Designing a minibinder against a MerR family regulator

The target is a MerR family transcriptional regulator from Enterobacterales, or possibly one domain of it.

Target sequence: MRPSDLAKLTGVSNRVLRHYESKGLIRSRRLDNGYRDYDPKEAEKVKWVISLIKCGFSTRQIAELEKFSQISDMDDDRFIMCLEQHRNKLQALDTLIELLNERRNALAARIHSYE

The starting binder has 81 residues: MTAEELAKRIKKLAKRFEELGGEYGSKAIRRASKKNEKKLEKLAKKVEDDDDDDDDDLEDIEAIVNNFQENLDEFKKVVSD

A model of the two together, with the target as the first chain:
């Protein structure tokens, strides 16, 4: 499919698709006329990448997770490793939320000391 | 990379988390750094204790270690700002 078709189907811009391609997360081929062409299977891969970006994974982390995510019938150990990396990311996000709350509360206390 | 090299990398990363927890005055960062340090120490011990690790197992563990490294880098960005 054409880049504009993939962008519409997945809800991202052509620039984002090119960014994912540059990071090795998706692949295109060149047609005889020089235009990019994406295999329809890449739409599912883009949707998978988007879902992880929304969770706060970096493109580098997503590339590492790809090693575990291709096969639903992988052995239990690889599935458990993949799930654990999601849990580790959740814990990292919870830590950042707590840190920001610590900062917010310190500032609120400082403001109240001037009232 | 060899199992020995990977175990050394894991232990070095665990120490970087320990240092982050001691360096910054946040309770959240100290708790997270301690948790991550413990997880990495267990992973290093698993790599050291399993003499039969093949290249695919080491590659999988390396992917996990790379994700921990990225989380450390994210923490450092936030605390250094």
């Amino acid at each position: 499919m054409r880049p504009s078709d993939l962008a519409k189907l997945t809800g991202v811009s052509n620039r984002v698709l090119r960014h994912y391609e540059s990071k090795g997360l998706i692949r295109s081929r060149r047609l005889d006329n020089g235009y990019r062409d994406y295999d329809p299977k890449e739409a599912e891969k883009v949707k998978w990448v988007i879902s992880l970006i929304k969770c706060g994974f970096s493109t580098r982390q997503i590339a590492e997770l790809e090693k575990f995510s291709q096969i639903s019938d992988m052995d239990d150990d690889r599935f458990i490793m993949c799930l654990e990396q999601h849990r580790n990311k959740l814990q990292a996000l919870d830590t950042l939320i707590e840190l920001l709350n610590e900062r917010r509360n310190a500032l609120a206390a400082r403001i109240h000391s001037y009232e | 990379m060899t199992a020995e090299e990977l175990a050394k990398r894991i232990k070095k990363l665990a120490k970087r988390f320990e240092e982050l927890g001691g360096e910054y005055g946040s309770k959240a960062i100290r708790r997270a750094s301690k948790k991550n340090e413990k997880k990495l120490e267990k992973l290093a011990k698993k790599v050291e204790d399993d003499d039969d690790d093949d290249d695919d197992d080491l590659e999988d563990i390396e992917a996990i270690v790379n994700n921990f490294q990225e989380n450390l880098d994210e923490f450092k960005k936030v605390v250094s700002d």

The site is mostly helical, mixing charged side chains with hydrophobic ones such as the target's F68, M81, L96 and L99. The binder meets it mainly with helices 2 and 3. All structures and binding effects here come from prediction, not measurement.

Each trial is compared with the reference, the best design so far. Swaps are always in the binder, and target residues are identified as such.

Trial 1 makes A28->S and A63->N. A28, in helix 2, touches target E98 and hydrogen-bonds through its backbone to target E102; A63, in helix 3, rests against target E64 and F68. Were the binder to take on both, the predicted result would be a large loss of binding. No reliable bound structure emerges, so the cause is unclear.

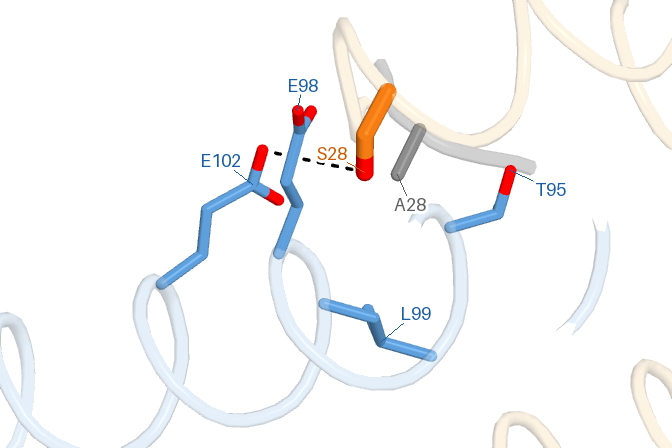
A28->S near target T95, E98, L99 and E102, with the old side chain gray, the new one orange and target residues blue. Only one of the repeated predictions is pictured each time, with dashes for its possible hydrogen bonds; the text goes by what most predictions agree on, which may be fewer bonds.

Trial 2 pairs A28->G, beside target E98, with F68->L in helix 3, where the binder's ring grazes target N88. With these in place, the binder is predicted to bind far worse. Its placement is uncertain. Glycine may loosen helix 2, but the swaps are not separated here.

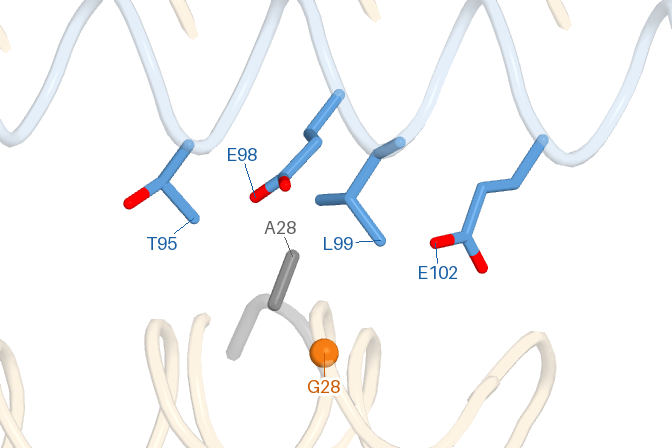
A28->G near target T95, E98, L99 and E102.

Trial 3 makes V79->A at the end of helix 3, where valine brushes target L99 and R103. Swapped into the reference, it boosts predicted binding and is carried forward. The backbone of A79 hydrogen-bonds to target R103, perhaps because the smaller side chain allows a closer approach.

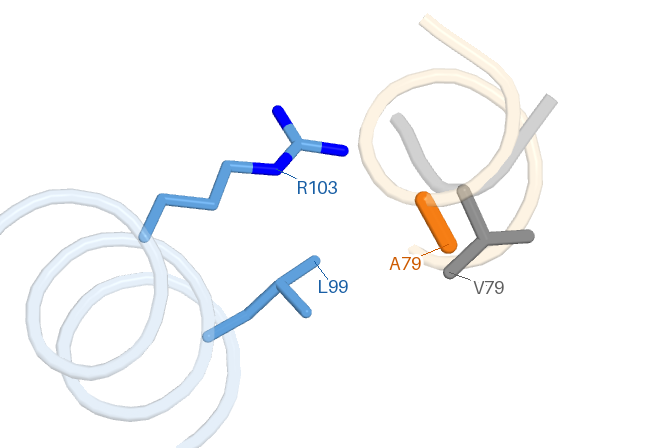
V79->A with target L99 and R103.

Trial 4 makes I64->L and F75->I in helix 3. I64 lies against target F68, M81 and Q85, and F75 against target T95, L96 and L99. Versus the reference, predicted binding is stronger, and both are kept. L64 now meets target E84, I75 meets target A92 and T95, and the binder's N67 gains hydrogen bonds to target Q85 and N88. The helix may seat better, though neither swap can be credited alone.

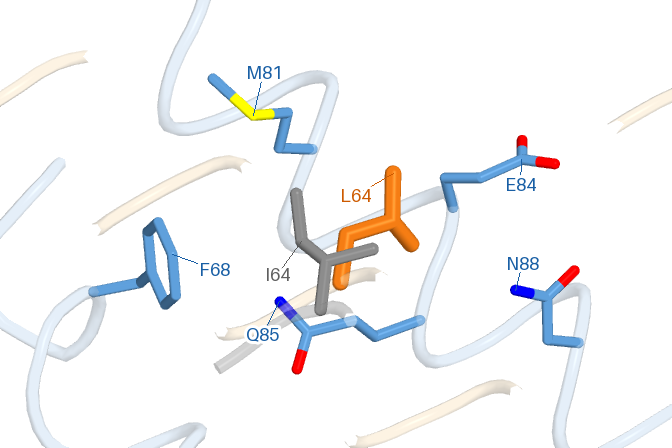
I64->L with target F68, M81, E84, Q85 and N88.

Trial 5 makes D60->M in helix 3. The aspartate touches target F68 and M81 and forms a salt bridge with target R78. Were the binder to adopt it, predicted binding would hardly change, so D60 stays. Methionine contacts the same residues plus target D77; added packing may offset the lost charge pair.

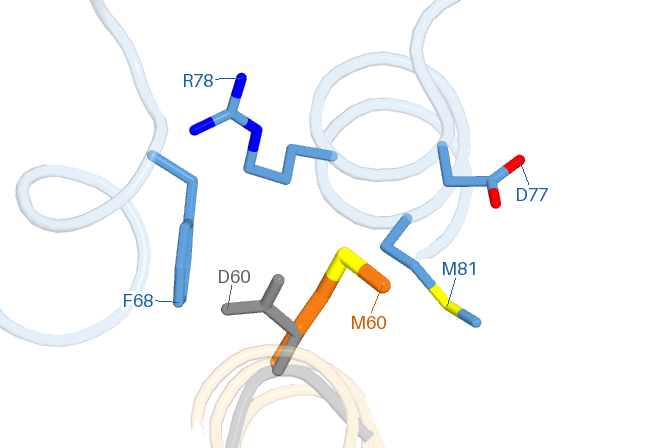
D60->M with target F68, D77, R78 and M81.

Trial 6 combines K27->P, A63->S and E74->Q. The backbone of K27, at the start of helix 2, bonds to target E102. In helix 3, A63 touches target F68, while E74 pairs with target K89 and touches target L96. With all three, the binder is predicted to bind better, and this becomes the reference. P27 only skims target E102, Q74 holds target K89 by a hydrogen bond, and S63 adds hydrogen bonds to target E64 and Q85. Those new bonds may explain the gain, but the swaps share the credit.

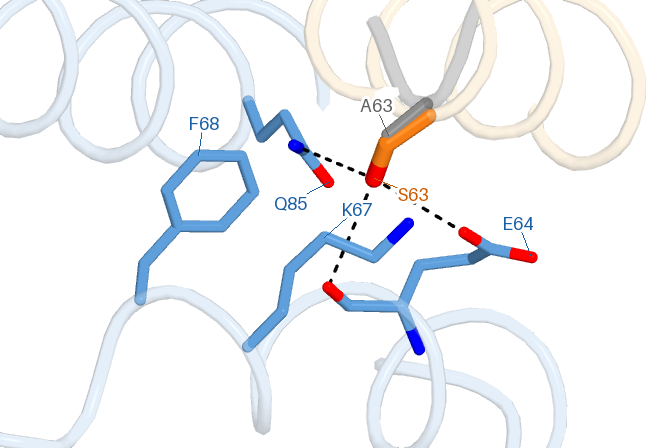
A63->S with target E64, K67, F68 and Q85.

Trial 7 makes A28->M and Q74->R. A28 sits against target E98, and Q74 contacts target K89 and L96. Swapped in, the pair severely impairs predicted binding and is dropped. There is no dependable structure to inspect. Methionine might crowd helix 2's contact, or arginine might repel target K89.

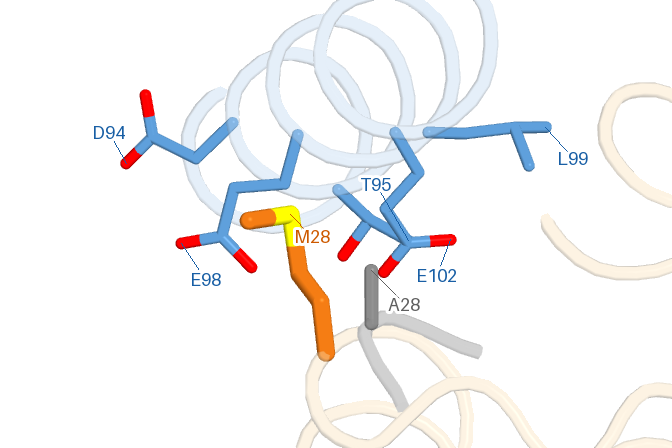
A28->M, overlaid on the reference pose, near target T95, E98, L99 and E102.

Trial 8 makes E59->D in helix 3, where glutamate just reaches target K67. Against the reference, predicted binding is about equivalent, and E59 stays. D59 bonds to that lysine through its backbone, suggesting that side-chain length matters little at this edge.

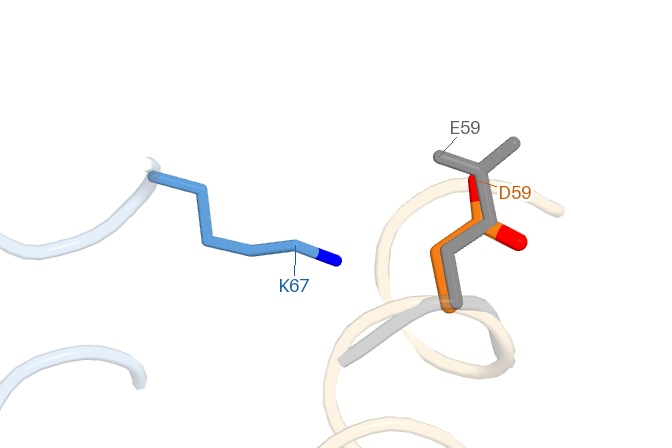
E59->D with target K67.

Trial 9 makes A28->Q, beside target E98, and F68->P, where the binder's ring now rests on target N88. Were the binder to take both, predicted binding would fall sharply, so neither is kept. The complex cannot be placed reliably. A mid-helix proline could distort helix 3, and glutamine may also fit poorly.

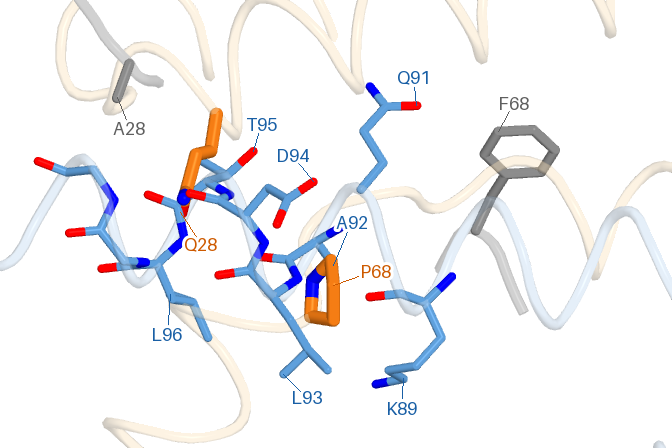
A28->Q and F68->P, overlaid on the reference pose, with target residues including Q91, A92, T95 and E98.

Trial 10 makes L64->S, replacing a leucine nestled against target M81, E84 and Q85. With it, the binder is predicted to bind worse, so leucine stays. Serine scarcely reaches target M81 and Q85, and the binder's S63, N67 and N71 each lose a hydrogen bond. Leucine's bulk probably steadies this polar network.

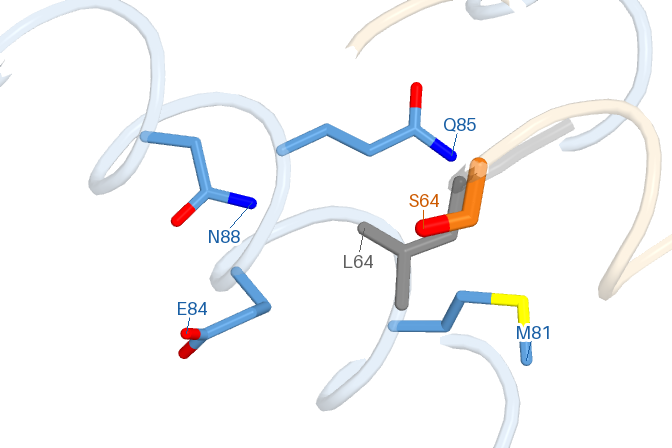
L64->S with target M81, E84, Q85 and N88.

Trial 11 repeats L64->S, beside target M81, and adds E70->F and N71->D in helix 3. E70 forms a salt bridge with target R60; N71 hydrogen-bonds to target Q61, N88 and K89. Together the swaps greatly impair predicted binding and are dropped. S64 bonds to target Q85 and D71 pairs with target K89, but F70 cannot keep the bridge, and D71 loses the bond to target N88. The added swaps seem to compound the cost of serine.

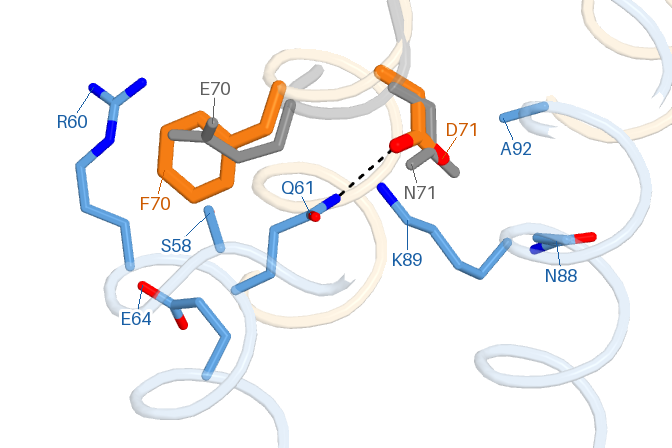
N71->D and E70->F with target R60, Q61, N88, K89 and A92.

Trial 12 makes I29->M in helix 2 and E70->H. I29 leans on target L99, and E70 pairs with target R60. Versus the reference, predicted binding is far weaker, and both are dropped. No trustworthy structure shows why, although a mostly neutral histidine would forfeit the salt bridge.

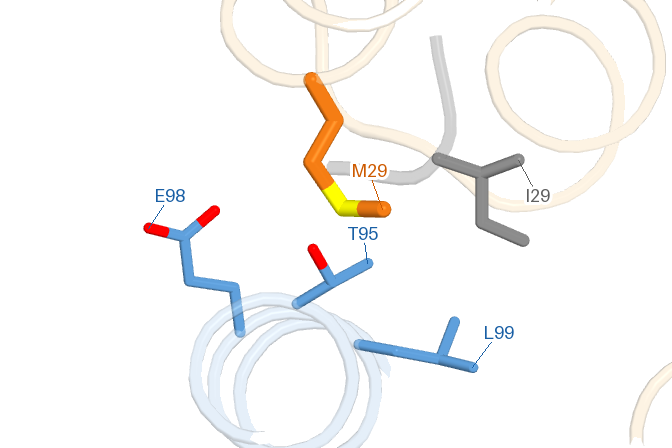
I29->M, overlaid on the reference pose, near target T95, E98 and L99.

Trial 13 makes E70->K and Q74->V, replacing the partners of target R60 and K89. Were the binder to take these, predicted binding would decline, so the reference stands. K70 touches only target Q61, and V74 merely grazes target L96. Removing polar partners from two positive residues, and adding a positive charge nearby, is the likely cost.

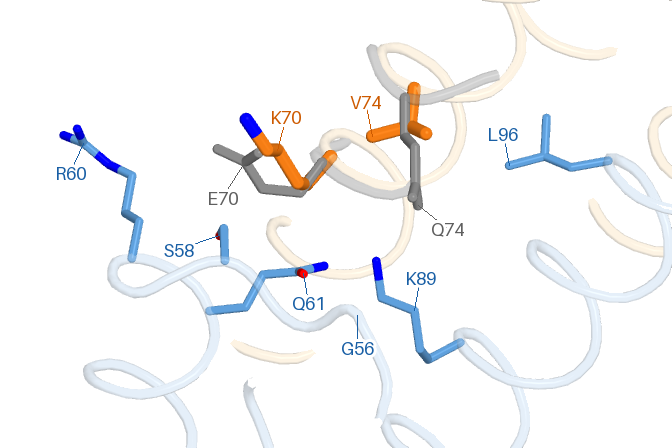
E70->K and Q74->V with target R60, Q61, K89 and L96.

Trial 14 makes F68->L alone, replacing the ring beside target N88. With it, the binder is predicted to bind far worse, and F68 stays. No credible bound structure forms. So modest a contact hardly explains this; the ring may support the binder's own fold. Losing it could also account for trials 2 and 9.

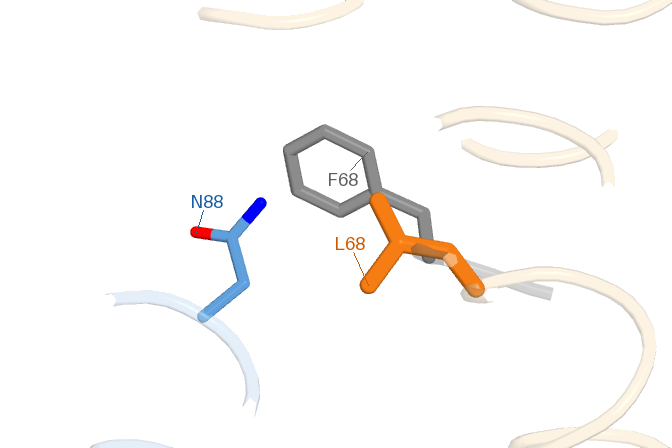
F68->L, overlaid on the reference pose, beside target N88.

Trial 15 makes R31->L and N36->D in helix 2, plus S63->I. R31 pairs with target E98, N36 brushes target Q91, and S63 bonds to target E64 and Q85. Swapped in, they severely impair predicted binding and are dropped. The binder shifts: L31 has no stable contact, D36 still brushes target Q91, and I63 packs without hydrogen bonds. Losing polar anchors on both helices is a plausible cause.

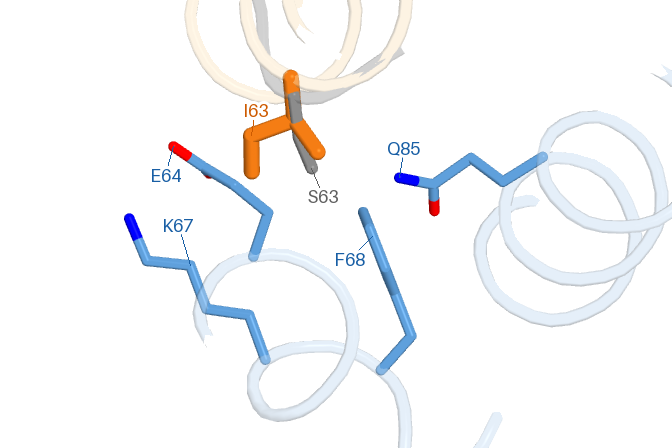
S63->I with target E64, K67, F68 and Q85.

Trial 16 makes S63->T, again where serine bonds to target E64 and Q85. Against the reference, predicted binding is weaker, so serine stays. Threonine touches target E64 and F68 but makes none of serine's hydrogen bonds. Its extra methyl group may keep the hydroxyl from lining up.

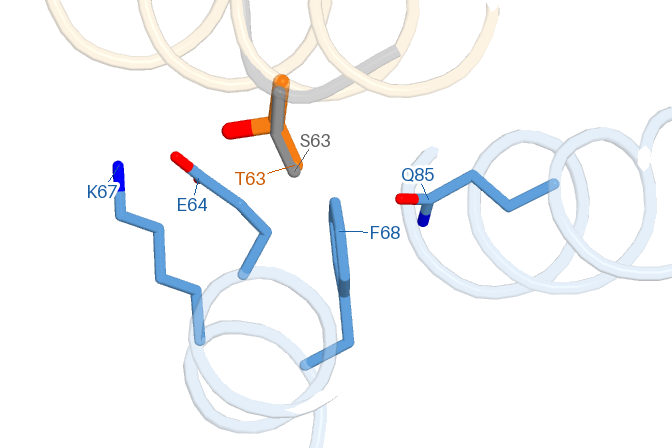
S63->T with target E64, K67, F68 and Q85.

Trial 17 makes S63->L and E70->H, replacing the partners of target E64, Q85 and R60. Were the binder to take both, the predicted result would be a loss of binding, so neither is kept. L63 packs against target E64, K67 and F68 and bonds to target Q85 through its backbone, while H70 bonds to target E64. These apparently cannot replace serine's hydroxyl and the salt bridge.

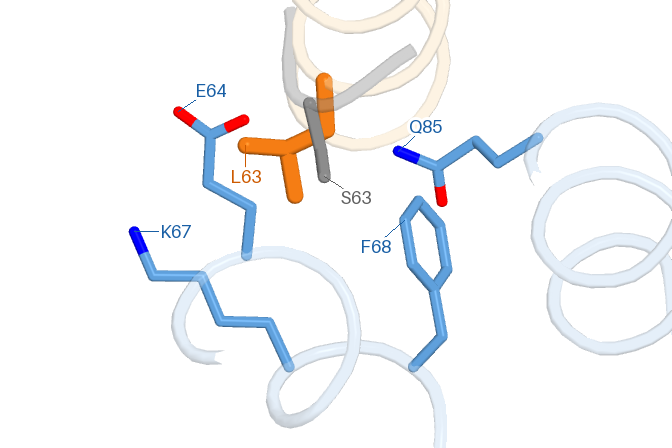
S63->L with target E64, K67, F68 and Q85.

The overall best is the design from trial 6, carrying K27->P, A63->S, I64->L, E74->Q, F75->I and V79->A. It is predicted to bind far better than the start, with a confidently modelled interface.

Final sequence: MTAEELAKRIKKLAKRFEELGGEYGSPAIRRASKKNEKKLEKLAKKVEDDDDDDDDDLEDIESLVNNFQENLDQIKKVASD

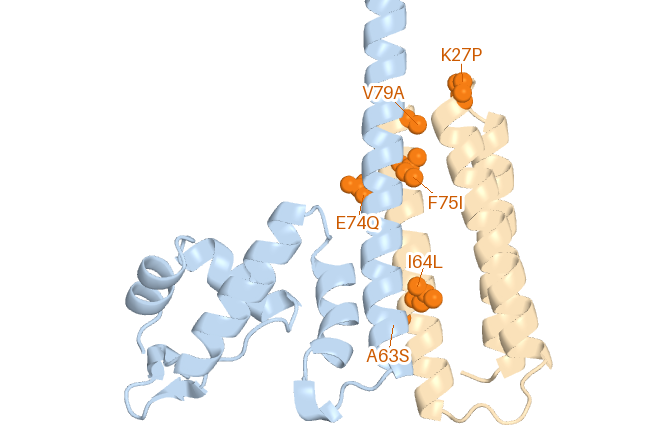
The final complex, with the target pale blue, the binder pale orange and side chains that differ from the start as orange spheres.

For this target, the predictions favor a helix 3 that mixes hydrophobic packing with closely fitted polar groups. They favor leucine at binder position 64 against target M81, phenylalanine at 68, and I75 and V78 along target L96, with a small alanine at 79 near target R103. The preferred polar set is serine at 63 for target E64 and Q85, asparagines at 67 and 71, glutamate at 70 for target R60, and glutamine at 74 for target K89. On helix 2, they support keeping A28, I29 against target L99 and R31 opposite target E98, although these, like E70, N71 and Q74, were changed only in combination.

Binder positions 59 and 60 tolerate the swaps tried. The predictions disfavor anything bulkier than serine at 63, shrinking 64 to serine, removing the ring at 68 and giving up the negative charge at 70.